Interviewer: How does a small protein grip a surface that mixes exposed strand edges, greasy side chains and arginine-rich loops? That is the problem posed by our target, an Escherichia coli protein involved in flagellar function.

The target sequence is: MQLPAFITVPPPTLWFVQRRRYFRISAPLHPPYFCQTKLADNSTLRFRLYDLSLGGMGALLETAKPAELQEGMRFAQIEVNMGQWGVFHFDAQLISISERKVIDGKNETITTPRLSFRFLNVSPTVERQLQRIIFSLEREAREKADKVRD

The starting minibinder, of 83 residues, is: MEKLLRAVFEKVANQDNVKSIKVFLRRIGGNVFVVIELTALDYQGGEDENIIMFPKKYYDERKVREMLKEFFPDAKIEFLGEQ

Backbone model:
Amino acid sequence: MQLPAFITVPPPTLWFVQRRRYFRISAPLHPPYFCQTKLADNSTLRFRLYDLSLGGMGALLETAKPAELQEGMRFAQIEVNMGQWGVFHFDAQLISISERKVIDGKNETITTPRLSFRFLNVSPTVERQLQRIIFSLEREAREKADKVRD
Amino acid sequence: MEKLLRAVFEKVANQDNVKSIKVFLRRIGGNVFVVIELTALDYQGGEDENIIMFPKKYYDERKVREMLKEFFPDAKIEFLGEQ
């Protein structure tokens, strides 16, 4: 995308810096990638992939949080469906449930549960899968940025 | 200022599990700034940091305290004065 010819930008009144120990890649808003796993009652828990690192993933629960969902729970073979990039399965532990506040188009605040997972049983094969996923997401993000620059 | 801070706090709350927050003042050259350090756990149990800084002339401690409690109700919040 071409920027306007000239923009005079005032000095910033607020500085914001993030310092992370491990690289974390955001999942795209469009198209969203979905994850799913089974709860103890054999029902399916479905959530949207929010971000990813080699050590874990963040996800958004787009439905009400089930009462039985608790920090510390372990899940075998969570399915991560990445569309054209493939379908992957990871063992993970739910380490945190927090609230994400979003203001909708009617200026109302909506709270969406955010799930944080730590990957378990990360073999060299699983690590290579994670690296491939991260590479694919990074390439997709760069391609989208290049289109906006045109 | 409040609108900008709320936008940044919303972003951080959506990305990170913030556990502790320190708010302090720091002199840089002839100016005094408010610094907000938000420490979060990463997915492997280590620490990530988000750092916000803005001039003291825009600082309203009561409003900052209210916003931090609103966005990070489970975090330990410390106001430390000049550091």

Designer: Every structure and binding outcome here is a computational estimate, and none has been measured. Mutations are always in the binder, and each variant is built on and compared with the running best.

Interviewer: Is Q15D+N50S a gain-of-affinity change?

Designer: Yes, predicted affinity improves, and both mutations carry forward. In the first helix, D15 trades hydrogen bonds to target Q18 and R20 for one to target Y50, while binder D16 picks up Q18. On the third strand, S50 keeps its bond to target Q18 but leaves F16. An acid plausibly suits the nearby arginines, though either mutation could be responsible.

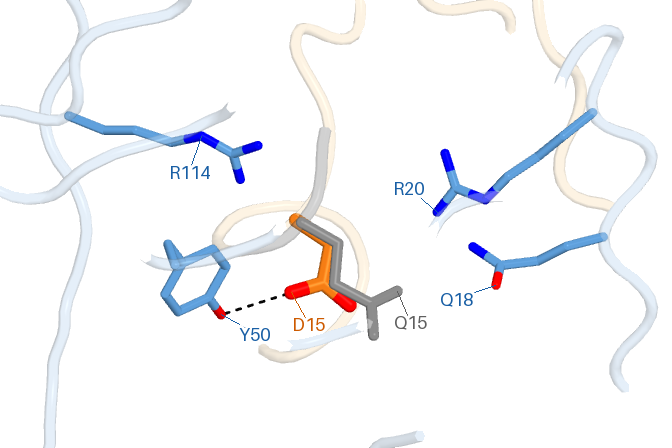
Q15D beside target Q18, R20, Y50 and R114, with the old side chain gray, the new orange and the target's residues blue. Throughout, dashed lines are the polar contacts of just the one model drawn; some don't hold up in repeat predictions, and the text doesn't count them.

Interviewer: Does A13E+E47W improve binding, or is it a liability?

Designer: It's a predicted liability. Helical E13 only grazes target E99 and K101. W47 loses glutamate's light touch on target R21, and binder D42 loses its salt bridge there. Removing an acid near arginine may hurt.

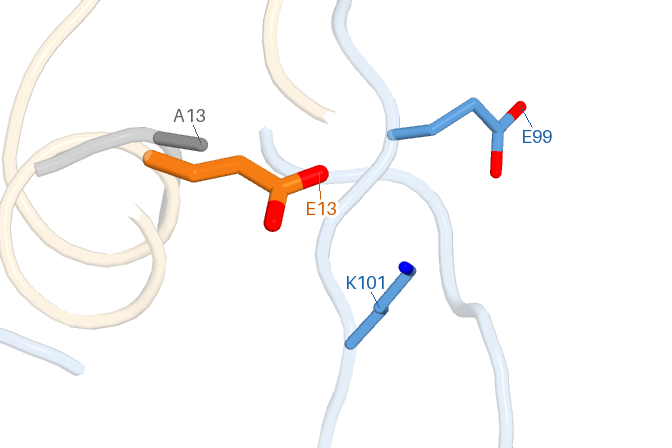
A13E near target E99 and K101.

Interviewer: If we introduced Y43F+D48N, should we expect improvement?

Designer: No, expect a steep decline. Without its hydroxyl, loop residue 43 loses hydrogen bonds to target D51, R114 and the G58 backbone. Uncharged N48, on the third strand, gives up salt bridges to target R20 and R24. Both losses could matter.

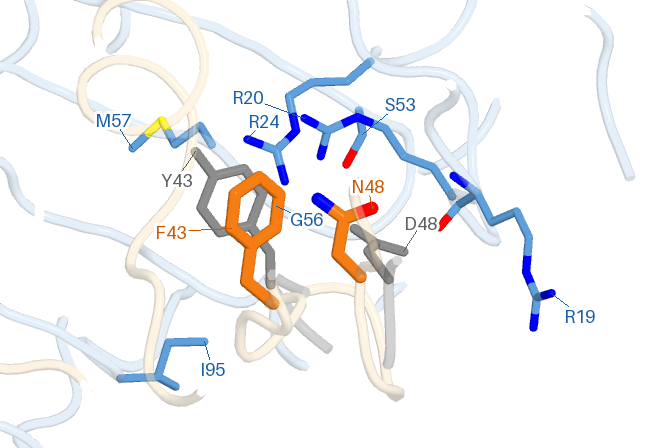
Y43F and D48N amid target residues including R20, R24, G56 and M57.

Interviewer: Would D15E+I28E be a gain or a loss?

Designer: A predicted loss. The longer E15 reaches target Q18 and R20 but loses the hydrogen bond to Y50, and binder D48 loses its R20 salt bridge. Position 28 makes no steady contact, so any effect there is presumably indirect.

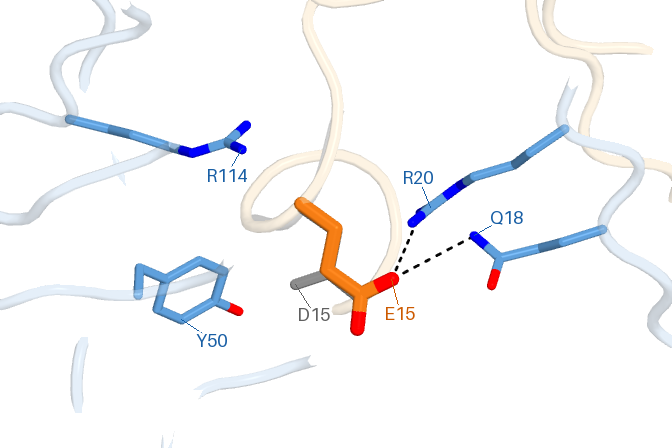
D15E with target Q18, R20, Y50 and R114.

Interviewer: Rate L5D+M53L as a modification.

Designer: Harmful, the predictions say. Helical D5 puts a charge against greasy target L14, probably a poor match. L53 keeps its backbone pairing with target W15 but loses methionine's packing against it.

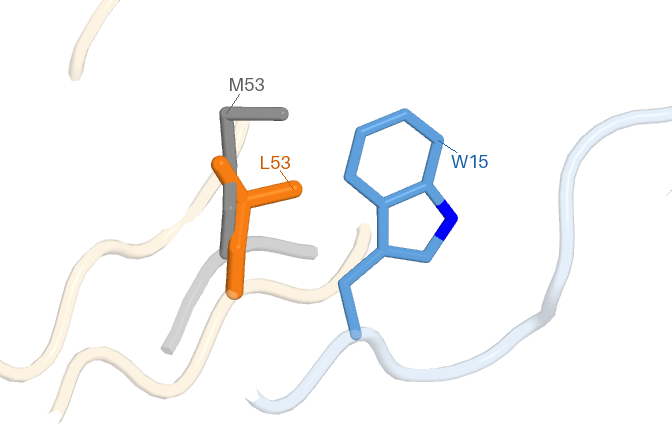
M53L beside target W15.

Interviewer: Were the binder to carry Q44F+F54L, how would it fare?

Designer: Likely worse than the running best. In the loop, F44 rests on target Y22 and G55, as glutamine does. Strand residue 54 hardly reaches the target either way, so the contacts leave this unexplained.

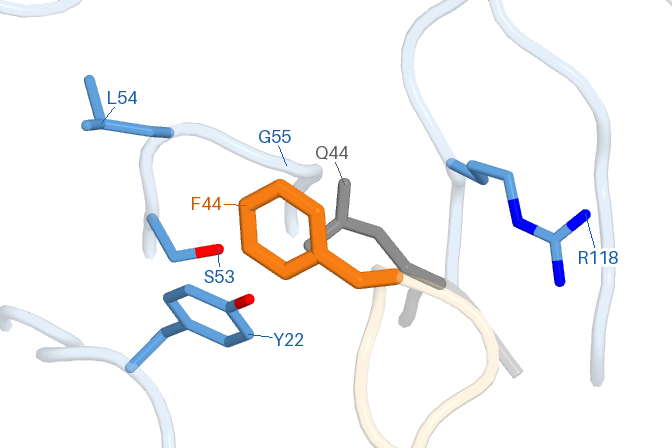
Q44F near target Y22, G55 and R118.

Interviewer: Does N14D+I51D gain affinity?

Designer: No, it reduces predicted affinity. Helical D14 forms a salt bridge with target R100 but loses a bond to K101's backbone. At strand position 51, packing on target R19 becomes a salt bridge, while binder S50 lets go of target Q18. The new charge pairs may not repay the cost of shedding water.

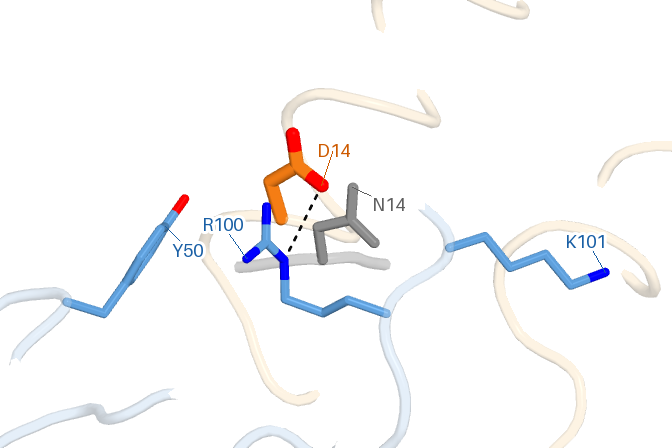
N14D with target Y50, R100 and K101.

Interviewer: Is K11Y+M53L an improvement or a liability?

Designer: A liability, as modelled. Helical Y11 lies against target F16, as lysine does, and this time L53 does pack on target W15. Both variants containing M53L decline, but neither isolates it.

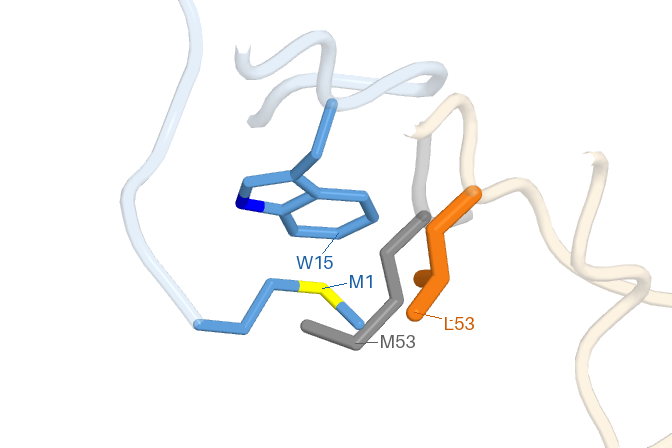
M53L with target M1 and W15.

Interviewer: Should we expect K11R+N14L to help?

Designer: No, expect no meaningful change, so the running best stays. R11 leaves target F16, while L14 abandons target R100, K101 and R114 to lean on Y50. The old contacts may be dispensable, or offset by the new packing.

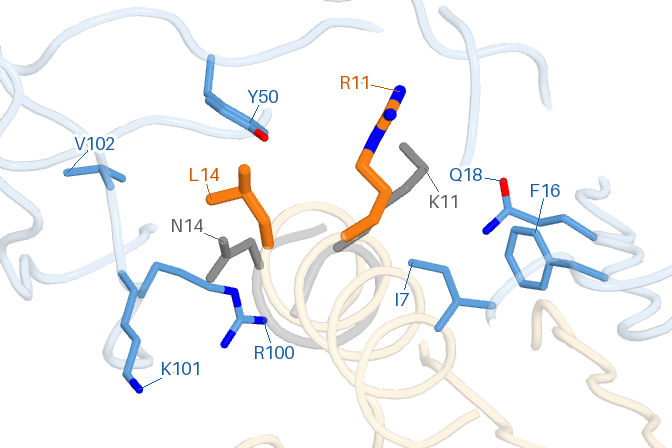
N14L and K11R near target F16, Y50, R100 and K101.

Interviewer: And A13W+I52Y, a gain or a loss?

Designer: A large predicted loss. W13 gains packing on target E99, R100 and K101. Strand residue Y52 still meets target L14 and F16, but binder V8, K11 and V12 all lose F16. The added bulk may pry the helix away.

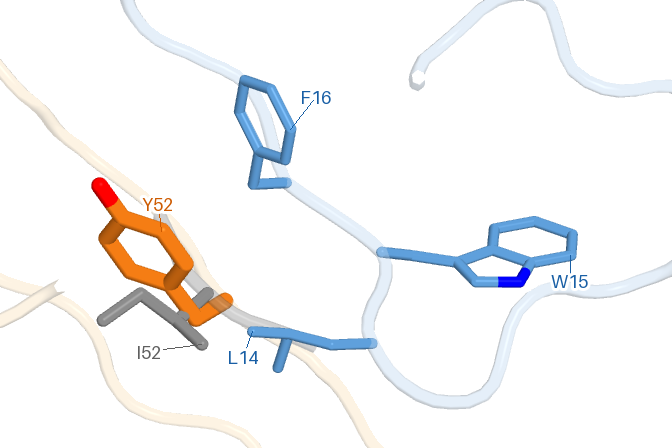
I52Y against target L14, W15 and F16.

Interviewer: How do you rate L5M+P55T?

Designer: Neutral, most likely, and not kept. M5 preserves leucine's greasy contact with target L14. At the third strand's end, T55 gives up only faint contacts with target T13 and W15.

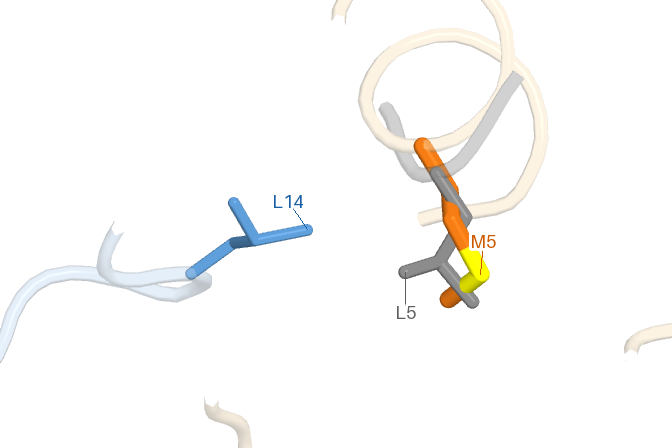
L5M beside target L14.

Interviewer: How would a binder carrying F33Y+Q44G fare?

Designer: Likely better, and it becomes the running best. Y33, on the second strand, leaves target W15, and G44 sheds most of its contact with target Y22 and G55. However, binder Y43 and G45 gain backbone hydrogen bonds to target R118 and R21, respectively. Glycine may let the loop settle closer, though its share isn't isolated.

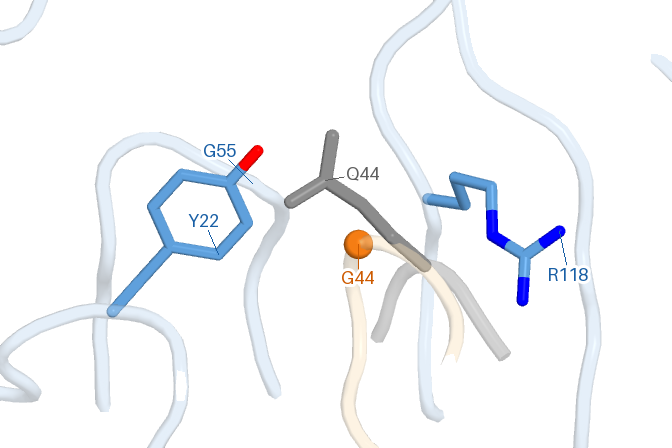
Q44G with target Y22, G55 and R118.

Interviewer: Does M1F+A13L raise affinity?

Designer: No, computed affinity falls. At the binder's tip, F1 keeps target L14 but loses T13, while L13 skims target E99 just as alanine does. These small changes offer no clear explanation.

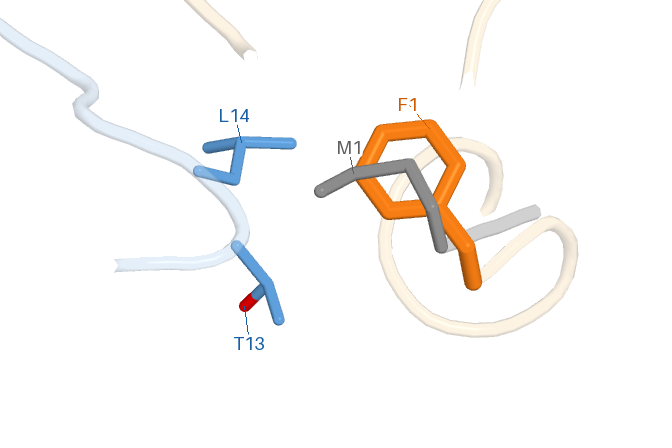
M1F near target T13 and L14.

Interviewer: Does D16K+I51T help binding or hinder it?

Designer: It's a severe predicted liability, with no reliable bound arrangement to inspect. Loop residue D16 normally forms salt bridges with target R20 and R24, which would probably repel lysine. Threonine also makes position 51, paired with target V17, more polar.

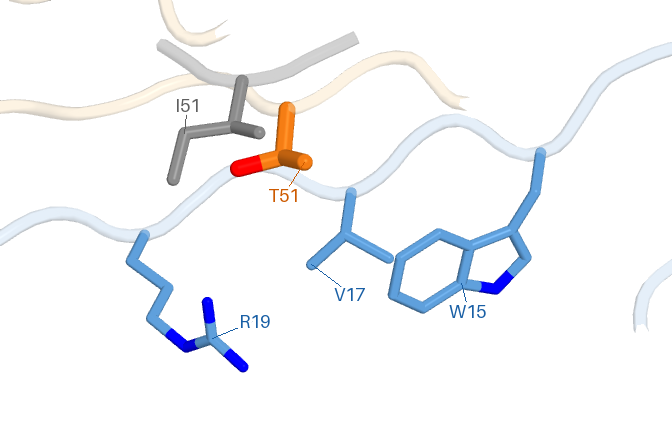
I51T with target W15, V17 and R19.

Interviewer: With L4M+E10Q, should we expect a better binder?

Designer: Yes, improvement is expected, and both mutations carry forward. In the first helix, M4 merely brushes target T13 and L14, where leucine packs on L14. Q10 stays at the fringe of target K101. The contacts don't account for the gain.

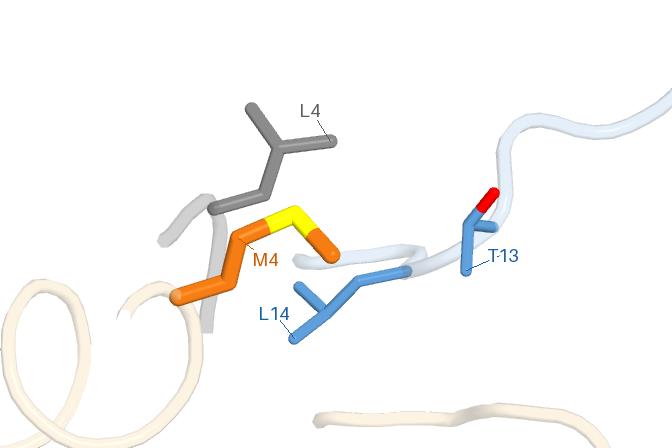
L4M near target T13 and L14.

Interviewer: Would N17S+Y43F be a gain or a loss?

Designer: A large predicted loss. Loop residue S17 gains a hydrogen bond to target S96. F43 retains its packing but loses hydrogen bonds to target D51, G58 and R114. Both variants lacking this hydroxyl fall sharply, which suggests it matters, although each has another mutation.

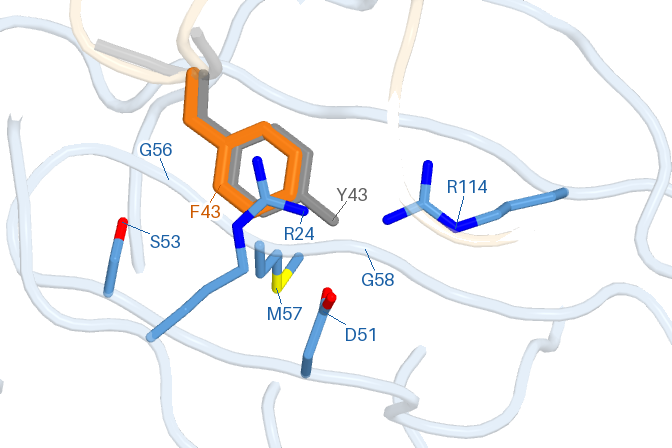
Y43F amid target residues including R24, D51, G58 and R114.

Interviewer: Rate I51V+Y58F.

Designer: Neutral, most likely, so neither is kept. V51 preserves backbone pairing with target V17 and adds packing on W15, while loop residue F58 leaves target T13. Valine, branched and nonpolar like isoleucine, plausibly suits this strand.

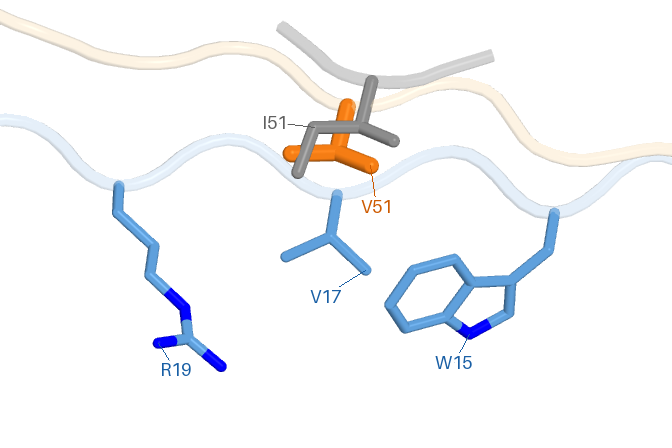
I51V with target W15, V17 and R19.

Interviewer: Were the binder to carry M4L+A7K, how would it compare?

Designer: Likely on par, and the running best stands. L4 regains packing on target L14, and helical position 7 makes no steady contact either way. Position 4 seems to accept leucine or methionine.

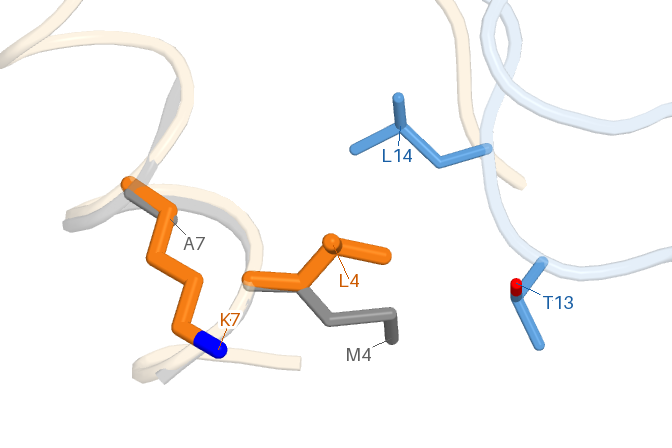
M4L and A7K near target T13 and L14.

Interviewer: Is M4W+G45W a gain in affinity?

Designer: No, predicted affinity drops sharply. W4 packs on target P11 and L14. W45, early in the third strand, lies against target Y22, G55 and R118, but glycine's backbone bond to R21 disappears, as does binder Y43's to R118. The bulk may displace the adjoining loop.

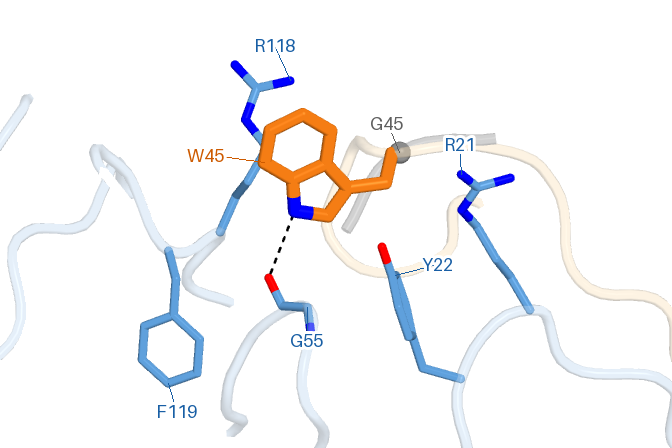
G45W near target R21, Y22, G55 and R118.

Interviewer: Which design is best overall?

Designer: The one carrying L4M+E10Q+Q15D+F33Y+Q44G+N50S, predicted to bind far better than the start, with a confidently modelled interface.

Its sequence is: MEKMLRAVFQKVANDDNVKSIKVFLRRIGGNVYVVIELTALDYGGGEDESIIMFPKKYYDERKVREMLKEFFPDAKIEFLGEQ

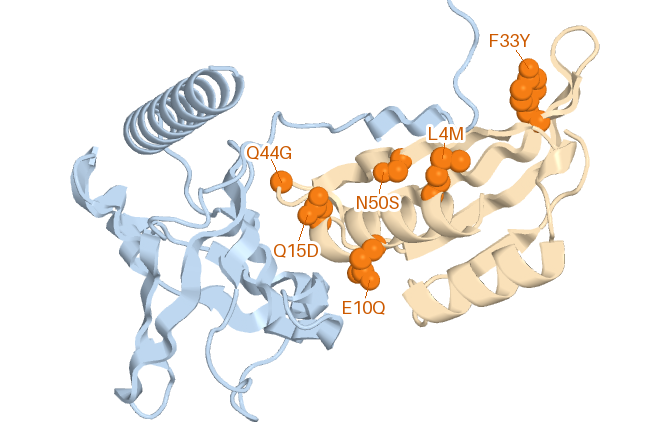
The final complex, target pale blue and binder pale orange, with side chains that differ from the start as orange spheres.

Interviewer: What does this target want from a binder?

Designer: The predictions favor a strand that pairs, through binder E49, I51 and M53, with the backbone of target R19, V17 and W15. Binder L5, V8, V12 and I52 supply nonpolar cover for target L14 and F16. Binder Y43 offers both a ring for packing and a hydroxyl for the polar site around target D51, G58 and R114. Acids at binder 16 and 48 complement target R20 and R24, and the favored design has short polar residues at 15 and 50 and glycines at 44 and 45.

Because mutations come in pairs, individual blame is uncertain. Still, the predictions argue against removing that hydroxyl or those acids, putting charge at binder 5 or 51, and adding bulk at 13, 45 or 52, even when it creates new contacts.